Side-chain replacements in an antibody Fv modelled against an acyl carrier protein

The starting design is an antibody Fv whose heavy-chain loops lie across a mostly helical face of its target, an acyl carrier protein from Actinomycetes. All structures and binding effects described here come from computation, with nothing measured.

Target sequence: MNSSQAVPTATTPEAAFEEAVFEEVGGMLHAVLGEYGGVVDAGITMDTRFHDDLDLESIDLVTLGGHLQARYGELVNFAEYLAGLGLEEIIDLTVGQLVEHITGCLRAAEER

Starting design: VH: QITLKESGPTLVKPTQTLTLTCTFSGFSPNTLEIVDSWIRQPPGKALEWLASIYLEVVVYYNPSLKSRLTVTKDTSKNQVVLTMTNMDPVDTATYYCARQKKFAIKYWGQGTLVTVSS VL: DIQMTQSPSSLSTSVGDRVTITCRASQDIDDDLAWYQQKPGKAPKLLIYDGDSLESGVASRFSGSGSGTDFTFTISSLQPEDVATYFCQQNDDASPTFGQGTKLEIK

Predicted structure:
């Protein structure tokens, strides 16, 4: 995701699929953020940064990884994804980058 | 063998709400099933797409019917449910559930004829 | 939405003849088009996807061609078991639409 934009209204099957992944990841993030007892603002977008905007710590990323594993199983490996990023990329990681990665993994599984 | 099975009433009175359930079987428990659809065909007429559900959460509806349609999916039960309100005799049709694979609808249920009549 | 115009609406021809059916999309749909066969009282069966790709297990006498807005479906040599209605379906947007169908009969 190289630009700031709101969640697009889907016009293609590919966009509809990405929107569905975004909604699922958003639900997981609300679950992770709600674990500390607050009502989470529904302002999550594709440009939302895990560290700077959501204040997620490493334990929260482990929890998110658990949700991802439960939903997508072997098709998505969050730990492997993070291992492939440099430190600056992890610090600046956005919801949109994760969504695009998941979408790519699921599309690749469908191609097999 | 992979099957899709529509179940629900075959006769509905005008103004009633139709609920149809599609049950999927024969798919691997660990396979992600990503797009499921409801499609209908009035007797002697063309197929008409009603709705598609992407994963479990995002649903696209036929704009002309959107106010009357609700689709939900329960992956733990391998079911997709269609609810259509305010049924009318013109809604008499065979209703199909379907599942996409790759780039086309590969799996179709056998269909269930729903007649809307007094 | 994207309208699919299919022609002819019906066709009656002889066993062994070449059959050609066309679909035209109201806008460019790349190659996101599928062809289905439907026999009376049965669910549709996928024959061709992505405009020209033959689905597994489908006889090689069936083929598709075209891209953009104009697509052609061909049966190279009509067989008795090919009596059915054939229709196209676009999958270029999240609101797929179907052609009206071509009823194919043997004369």
């Amino acid at each position: 995701m190289n630009s700031s934009q709101a969640v697009p209204t889907a016009t293609t099957p590919e966009a509809a699929f990405e929107e569905a992944v975004f909604e699922e990841v958003g639900g997981m993030l609300h679950a992770v953020l709600g674990e500390y007892g607050g009502v989470v603002d529904a302002g999550i977008t594709m440009d939302t940064r895990f560290h700077d905007d959501l204040d997620l710590e490493s334990i929260d990323l482990v929890t998110l990884g658990g949700h991802l594993q439960a939903r997508y199983g072997e098709l998505v490996n969050f730990a492997e994804y993070l291992a492939g990023l440099g430190l600056e990329e992890i610090i600046d990681l956005t919801v949109g980058q994760l969504v695009e990665h998941i979408t790519g993994c699921l599309r690749a599984a469908e191609e097999r | 063998q992979i099957t899709l099975k529509e179940s629900g009433p075959t006769l509905v009175k005008p103004t009633q709400t139709l609920t149809l359930t599609c049950t999927f079987s024969g798919f691997s428990p660990n396979t992600l099933e990503i797009v499921d659809s409801w499609i209908r065909q009035p007797p002697g007429k063309a197929l008409e797409w009603l709705a598609s559900i992407y994963l479990e959460v995002v649903v696209y509806y036929n704009p002309s019917l959107k106010s009357r349609l609700t689709v939900t999916k329960d992956t733990s039960k391998n079911q997709v449910v269609l609810t259509m309100t305010n049924m009318d005799p013109v809604d008499t049709a065979t209703y199909y559930c379907a599942r996409q694979k790759k780039f086309a609808i590969k799996y179709w249920g056998q269909g269930t004829l729903v007649t809307v009549s007094s | 939405d994207i309208q699919m115009t299919q022609s002819p609406s019906s066709l009656s021809t002889s066993v062994g003849d070449r059959v050609t059916i066309t679909c035209r999309a109201s806008q460019d749909i790349d190659d996101d088009l599928a062809w289905y066969q439907q026999k009376p009282g049965k669910a549709p069966k996928l024959l061709i996807y992505d405009g020209d790709s033959l689905e597994s297990g489908v006889a090689s006498r069936f083929s598709g061609s075209g891209s953009g807005t104009d697509f052609t479906f061909t049966i190279s040599s009509l067989q008795p078991e090919d009596v059915a209605t054939y229709f196209c379906q676009q999958n270029d947007d999240a609101s797929p639409t179907f052609g009206q169908g071509t009823k194919l009969e043997i004369k």

Binder residues are marked HC or LC for the heavy or light chain, and numbering is sequential along each chain. In CDR-H2, HC Y54, L55, V57, V58 and Y60 cover the target helix from P13 to E24, with HC Y60 hydrogen-bonded to target E19. In CDR-H1, HC L32 rests against target L106, and HC I34 meets target F17 and E110. From CDR-H3, HC K102 makes a backbone hydrogen bond to target E110 and touches E111. Each step is compared with the parent, the best design so far.

The first step is HC Q100L, replacing a CDR-H3 glutamine that has no persistent target contact. The modelled interaction gets much stronger, and this variant becomes the parent. The leucine only grazes target E110, but HC F103 now lies against target P13 and F17. The benefit is probably indirect, with leucine helping the loop present that phenylalanine to a nonpolar patch.

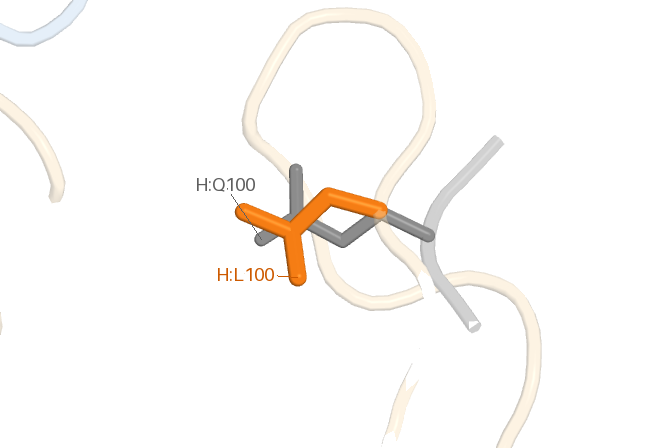
HC Q100L, with the old side chain gray and the new one orange; target residues, blue in the close-ups, are too distant to be drawn here. Dashes in these pictures mark polar contacts in a single prediction; some don't hold up in repeat predictions, and the text doesn't count them.

Next, HC Y54R and HC Y60W are made together. In the parent, HC Y54 covers target P13, A16 and F17, while HC Y60 touches target T11 and A16 and hydrogen-bonds to E19. The pair is predicted to destabilize the complex severely, leaving no reliable placement for the Fv. Arginine plausibly suits the nonpolar patch poorly, though its effect cannot be separated from the tryptophan's.

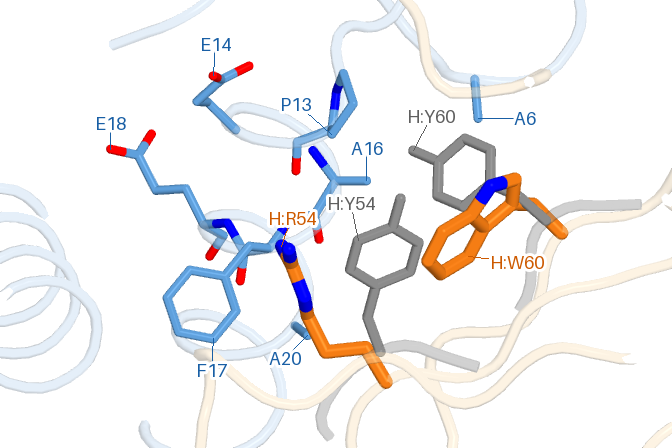
HC Y54R and Y60W overlaid on the parent's pose, with target residues including P13, A16 and F17.

LC S95N changes a CDR-L3 serine that makes no lasting contact with the target. The modelled interaction is essentially unchanged, and the parent stays. Asparagine does not engage the target either, so this small polar residue seems simply to be tolerated.

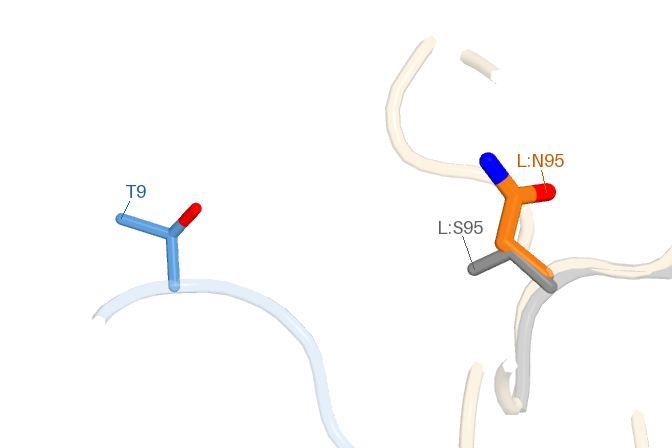
LC S95N beside target T9.

HC I34V trims a side chain that touches target F17, L106 and E110. Predicted stability stays about level, and isoleucine is retained. Valine only brushes target F17, and HC K102 loses target E111, but HC E33 gains contact with target F17 and a salt bridge to R107. These gains and losses may cancel.

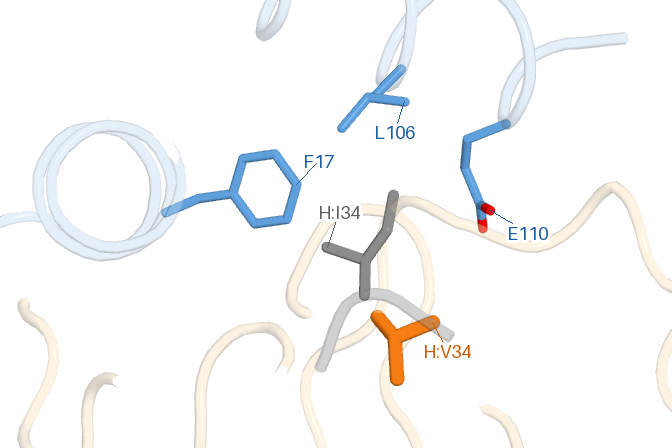
HC I34V with target F17, L106 and E110.

LC S95K puts lysine in place of the same noncontacting CDR-L3 serine. The modelled interaction gets far weaker, with no dependable binding geometry. Since asparagine is tolerated, lysine's length or positive charge may be the difficulty.

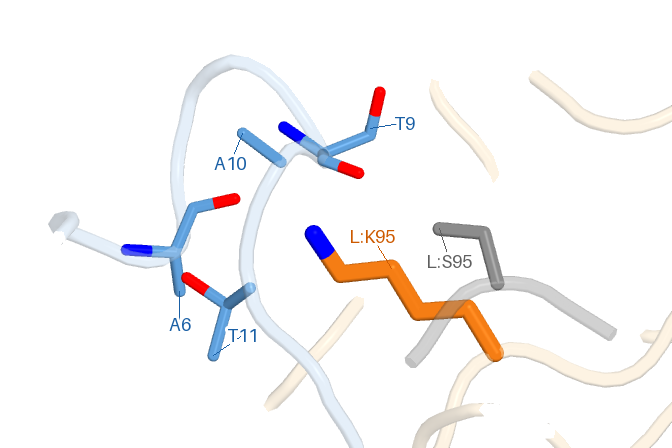
LC S95K overlaid on the parent's pose, near target A6, T9, A10 and T11.

HC Y60I removes the tyrosine that meets target T11, A16 and E19. This makes little difference to predicted stability and is not carried forward. Isoleucine keeps only the contact with target A16, which suggests that the hydrogen bond to E19 is dispensable.

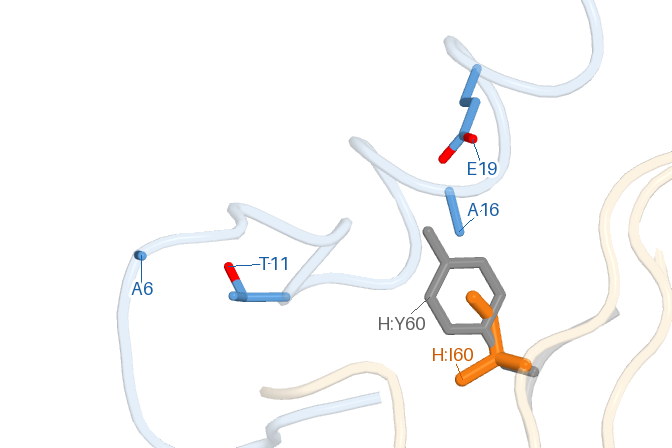
HC Y60I with target A6, T11, A16 and E19.

HC Y60L exchanges that tyrosine, with the same contacts, for leucine. It is predicted to destabilize the complex greatly, and the Fv's position becomes uncertain. Leucine and isoleucine differ mainly in where they branch, so shape may matter more than hydrophobicity alone, but there are no trustworthy contacts to explain the gap.

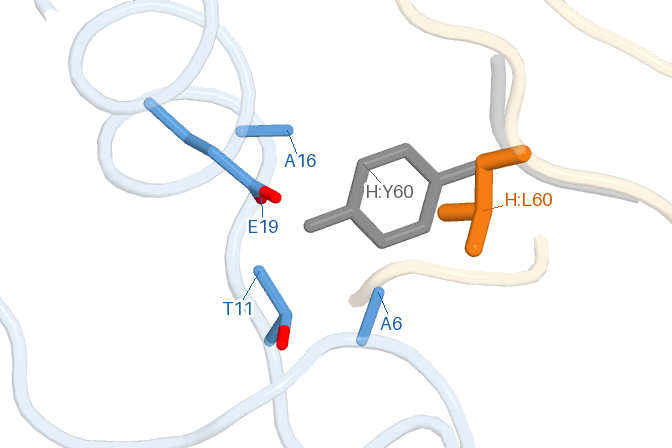
HC Y60L overlaid on the parent's pose, with target A6, T11, A16 and E19.

LC A94Q lengthens an alanine whose backbone hydrogen-bonds to the backbone of target T11. The modelled interaction is about as strong as before, so alanine stays. Glutamine leans on target T11 without that bond, HC Y60 loses its own contact with that threonine, and HC K101 reaches target E110. It looks like an even trade.

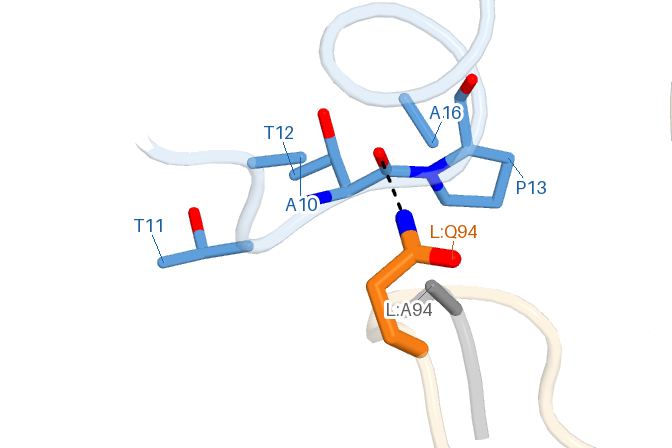
LC A94Q with target A10, T11, T12, P13 and A16.

The next step combines HC L55K and HC V58Q. The leucine sits among target F17, A20, V21 and E24, and the valine against target E19 and A20. The modelled interaction weakens sharply, and no well-defined complex emerges. Although acidic residues are nearby, these polar side chains probably cannot replace the hydrophobic cover over the helix. Neither replacement is tested alone.

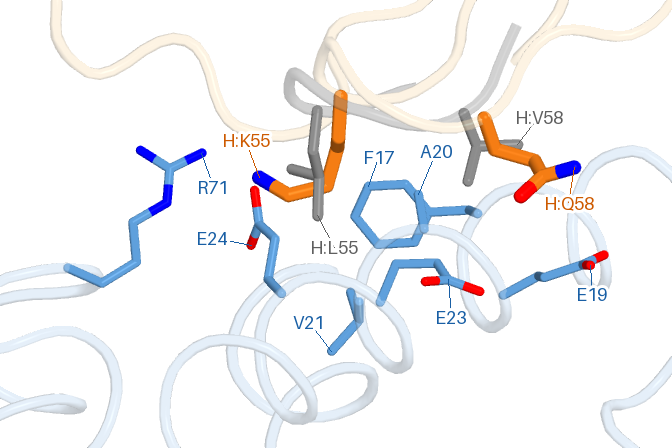
HC L55K and V58Q with target residues including F17, E19, A20, V21 and E24.

HC Y60R comes with LC D93Q, changing the tyrosine at target T11, A16 and E19 and an aspartate that skims target T11, T12 and P13. Together they are predicted to destabilize the complex heavily, and the binding mode is unresolved. Arginine could in principle pair with target E19, but no benefit is evident, and either replacement could cause the loss.

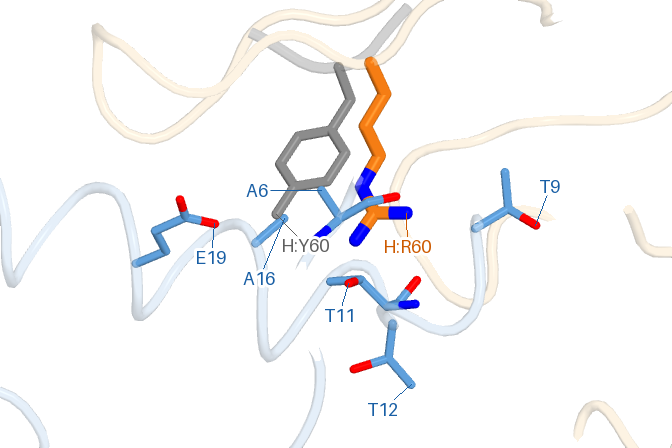
HC Y60R overlaid on the parent's pose, with target residues including T11, A16 and E19.

HC N30D and HC L100I alter an asparagine with no regular target contact and the leucine that grazes target E110. A much weaker modelled interaction results. Neither new residue holds a target contact, yet the Fv shifts, separating HC Y54 from target P13 and HC F103 from target F17. Isoleucine may reshape CDR-H3, or the added negative charge may be unwelcome near this acidic target.

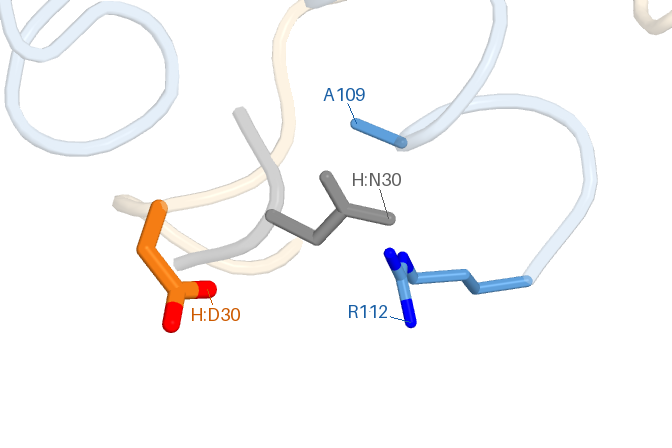
HC N30D with target A109 and R112.

HC V58Y enlarges the valine lying against target E19 and A20. The modelled interaction gets weaker. Tyrosine keeps both contacts and adds target A16 and E23, so lost contacts do not explain the result. Perhaps the ring fits less comfortably against the helix than a compact side chain does.

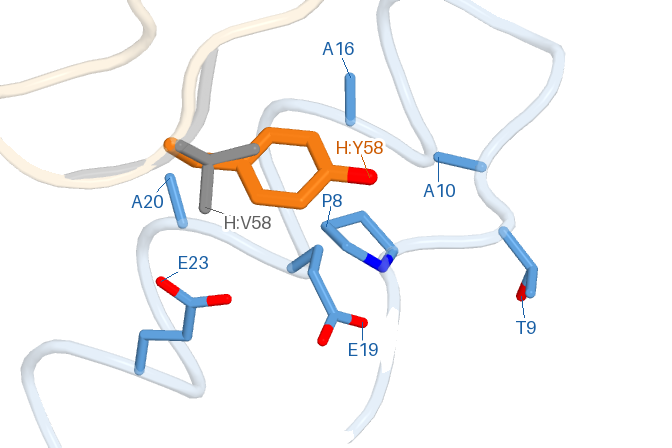
HC V58Y with target residues including A16, E19, A20 and E23.

LC D92Y replaces an aspartate in glancing contact with target T12 and P13. It is predicted to stabilize the complex and joins HC Q100L in the parent. Tyrosine touches the same residues just as lightly. Elsewhere, HC E33 gains target F17 and a salt bridge to R107, HC I34 draws back from target F17 and E110, and HC K102 loses its hydrogen bond. Removing a negative charge may help, but the contacts give no clear cause.

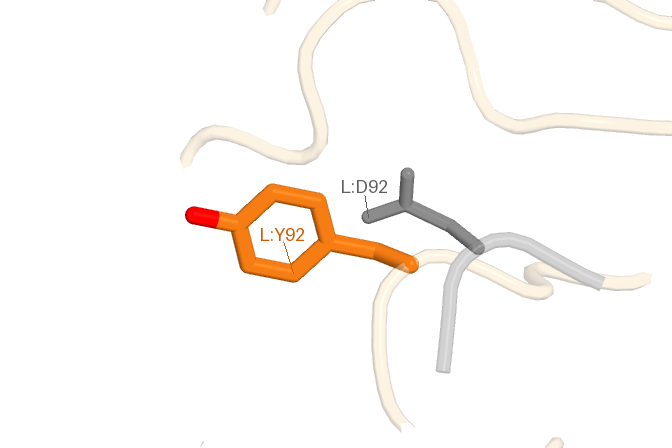
LC D92Y, with no target residue near enough to draw.

HC E33H and HC I34T then change neighbours in CDR-H1. The glutamate touches target F17 and pairs with R107, but also sits near the like-charged target E110; the isoleucine now only brushes target F17. The modelled interaction gets stronger, and both replacements pass into the parent. Histidine takes over target L75 and L106 from HC L32, which forms a backbone hydrogen bond to target R71. Threonine makes no consistent contact, while HC V35 reaches target F17 and HC K102 regains its bond to target E110. Relief of charge repulsion and repacking of the loop are plausible reasons, with the credit belonging to the pair.

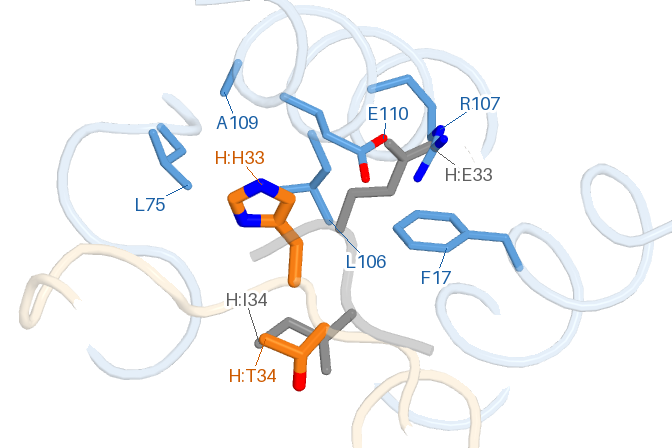
HC E33H and I34T with target residues including F17, L75, L106, R107 and E110.

HC H33Y and HC L100I replace the histidine on target L75 and L106 and the leucine beside target E110. The prediction is a strongly destabilized complex. Tyrosine contacts target F17, L106 and E110 and hydrogen-bonds to R107, isoleucine still grazes target E110, and HC E56 gains a salt bridge to target R71. However, HC L32 loses its bond to target R71, HC V35 leaves target F17, and HC K102 leaves target E111. The larger ring may disturb CDR-H1, though isoleucine is also suspect, having now appeared in two unfavorable pairs.

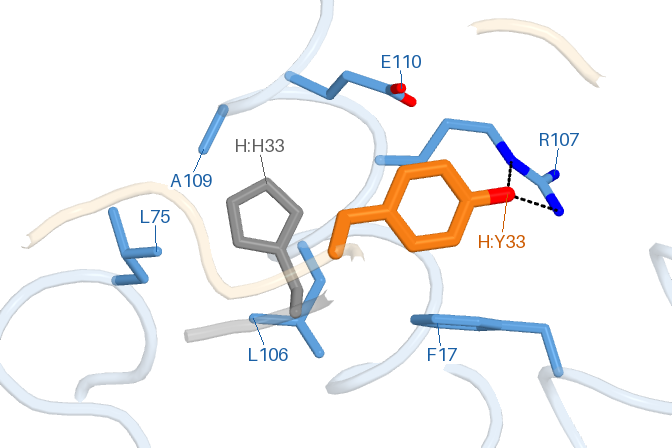
HC H33Y with target residues including F17, L75, L106, R107 and E110.

HC L100Y puts an aromatic ring in place of that leucine at the edge of target E110. The modelled interaction becomes far weaker. Tyrosine contacts target E110 just as faintly. HC L32, H33 and K102 gain contacts with target L75, F17 and E110 respectively, but HC V35 and F103 both lose target F17, and the bond from HC L32 to target R71 disappears. This again suggests that HC position 100 acts by arranging the residues around it.

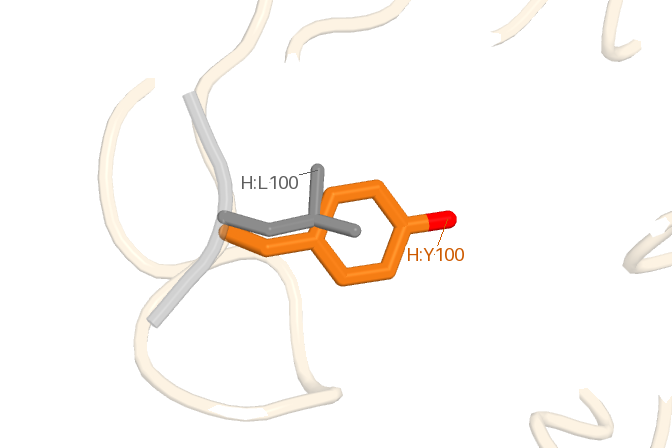
HC L100Y, with no target residue within drawing range.

The best design overall carries HC E33H, I34T and Q100L with LC D92Y. Its interface is confidently predicted, and its modelled interaction is much stronger than the starting design's.

Final design: VH: QITLKESGPTLVKPTQTLTLTCTFSGFSPNTLHTVDSWIRQPPGKALEWLASIYLEVVVYYNPSLKSRLTVTKDTSKNQVVLTMTNMDPVDTATYYCARLKKFAIKYWGQGTLVTVSS VL: DIQMTQSPSSLSTSVGDRVTITCRASQDIDDDLAWYQQKPGKAPKLLIYDGDSLESGVASRFSGSGSGTDFTFTISSLQPEDVATYFCQQNYDASPTFGQGTKLEIK

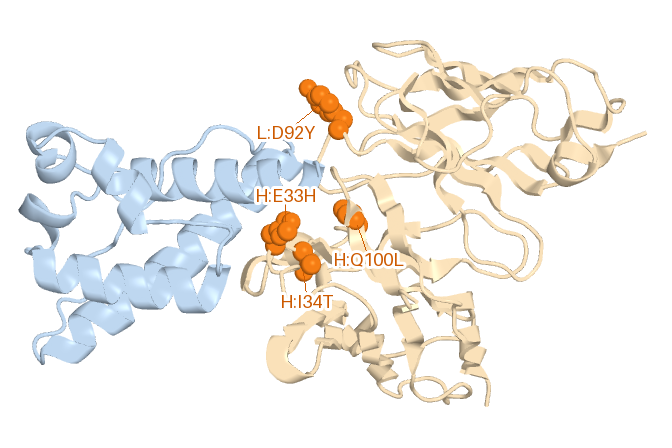
The whole final complex, with the target pale blue, the binder pale orange and the side chains that differ from the start as orange spheres.

For this target, the predictions favor nonpolar cover over target P13, A16, F17, A20 and V21, supplied by aromatic HC Y54 and F103 and aliphatic HC V35, L55, V57 and V58. Leucine is the preferred residue of those tried at HC 100, apparently as a support for CDR-H3. Around this core they favor HC H33 against target L75 and L106, paired with HC T34, along with tyrosine at LC 92 and either tyrosine or isoleucine at HC 60. Backbone hydrogen bonds tie HC L32, HC K102 and LC A94 to target R71, E110 and T11 respectively.

The predictions argue against tyrosine at HC 58 or 100, leucine at HC 60 and lysine at LC 95. Combinations that put positive charge into the CDR-H2 contact face also fare badly, despite the target's acidity. A close fit to the nonpolar patch around target F17 appears to matter more than extra contacts or salt bridges.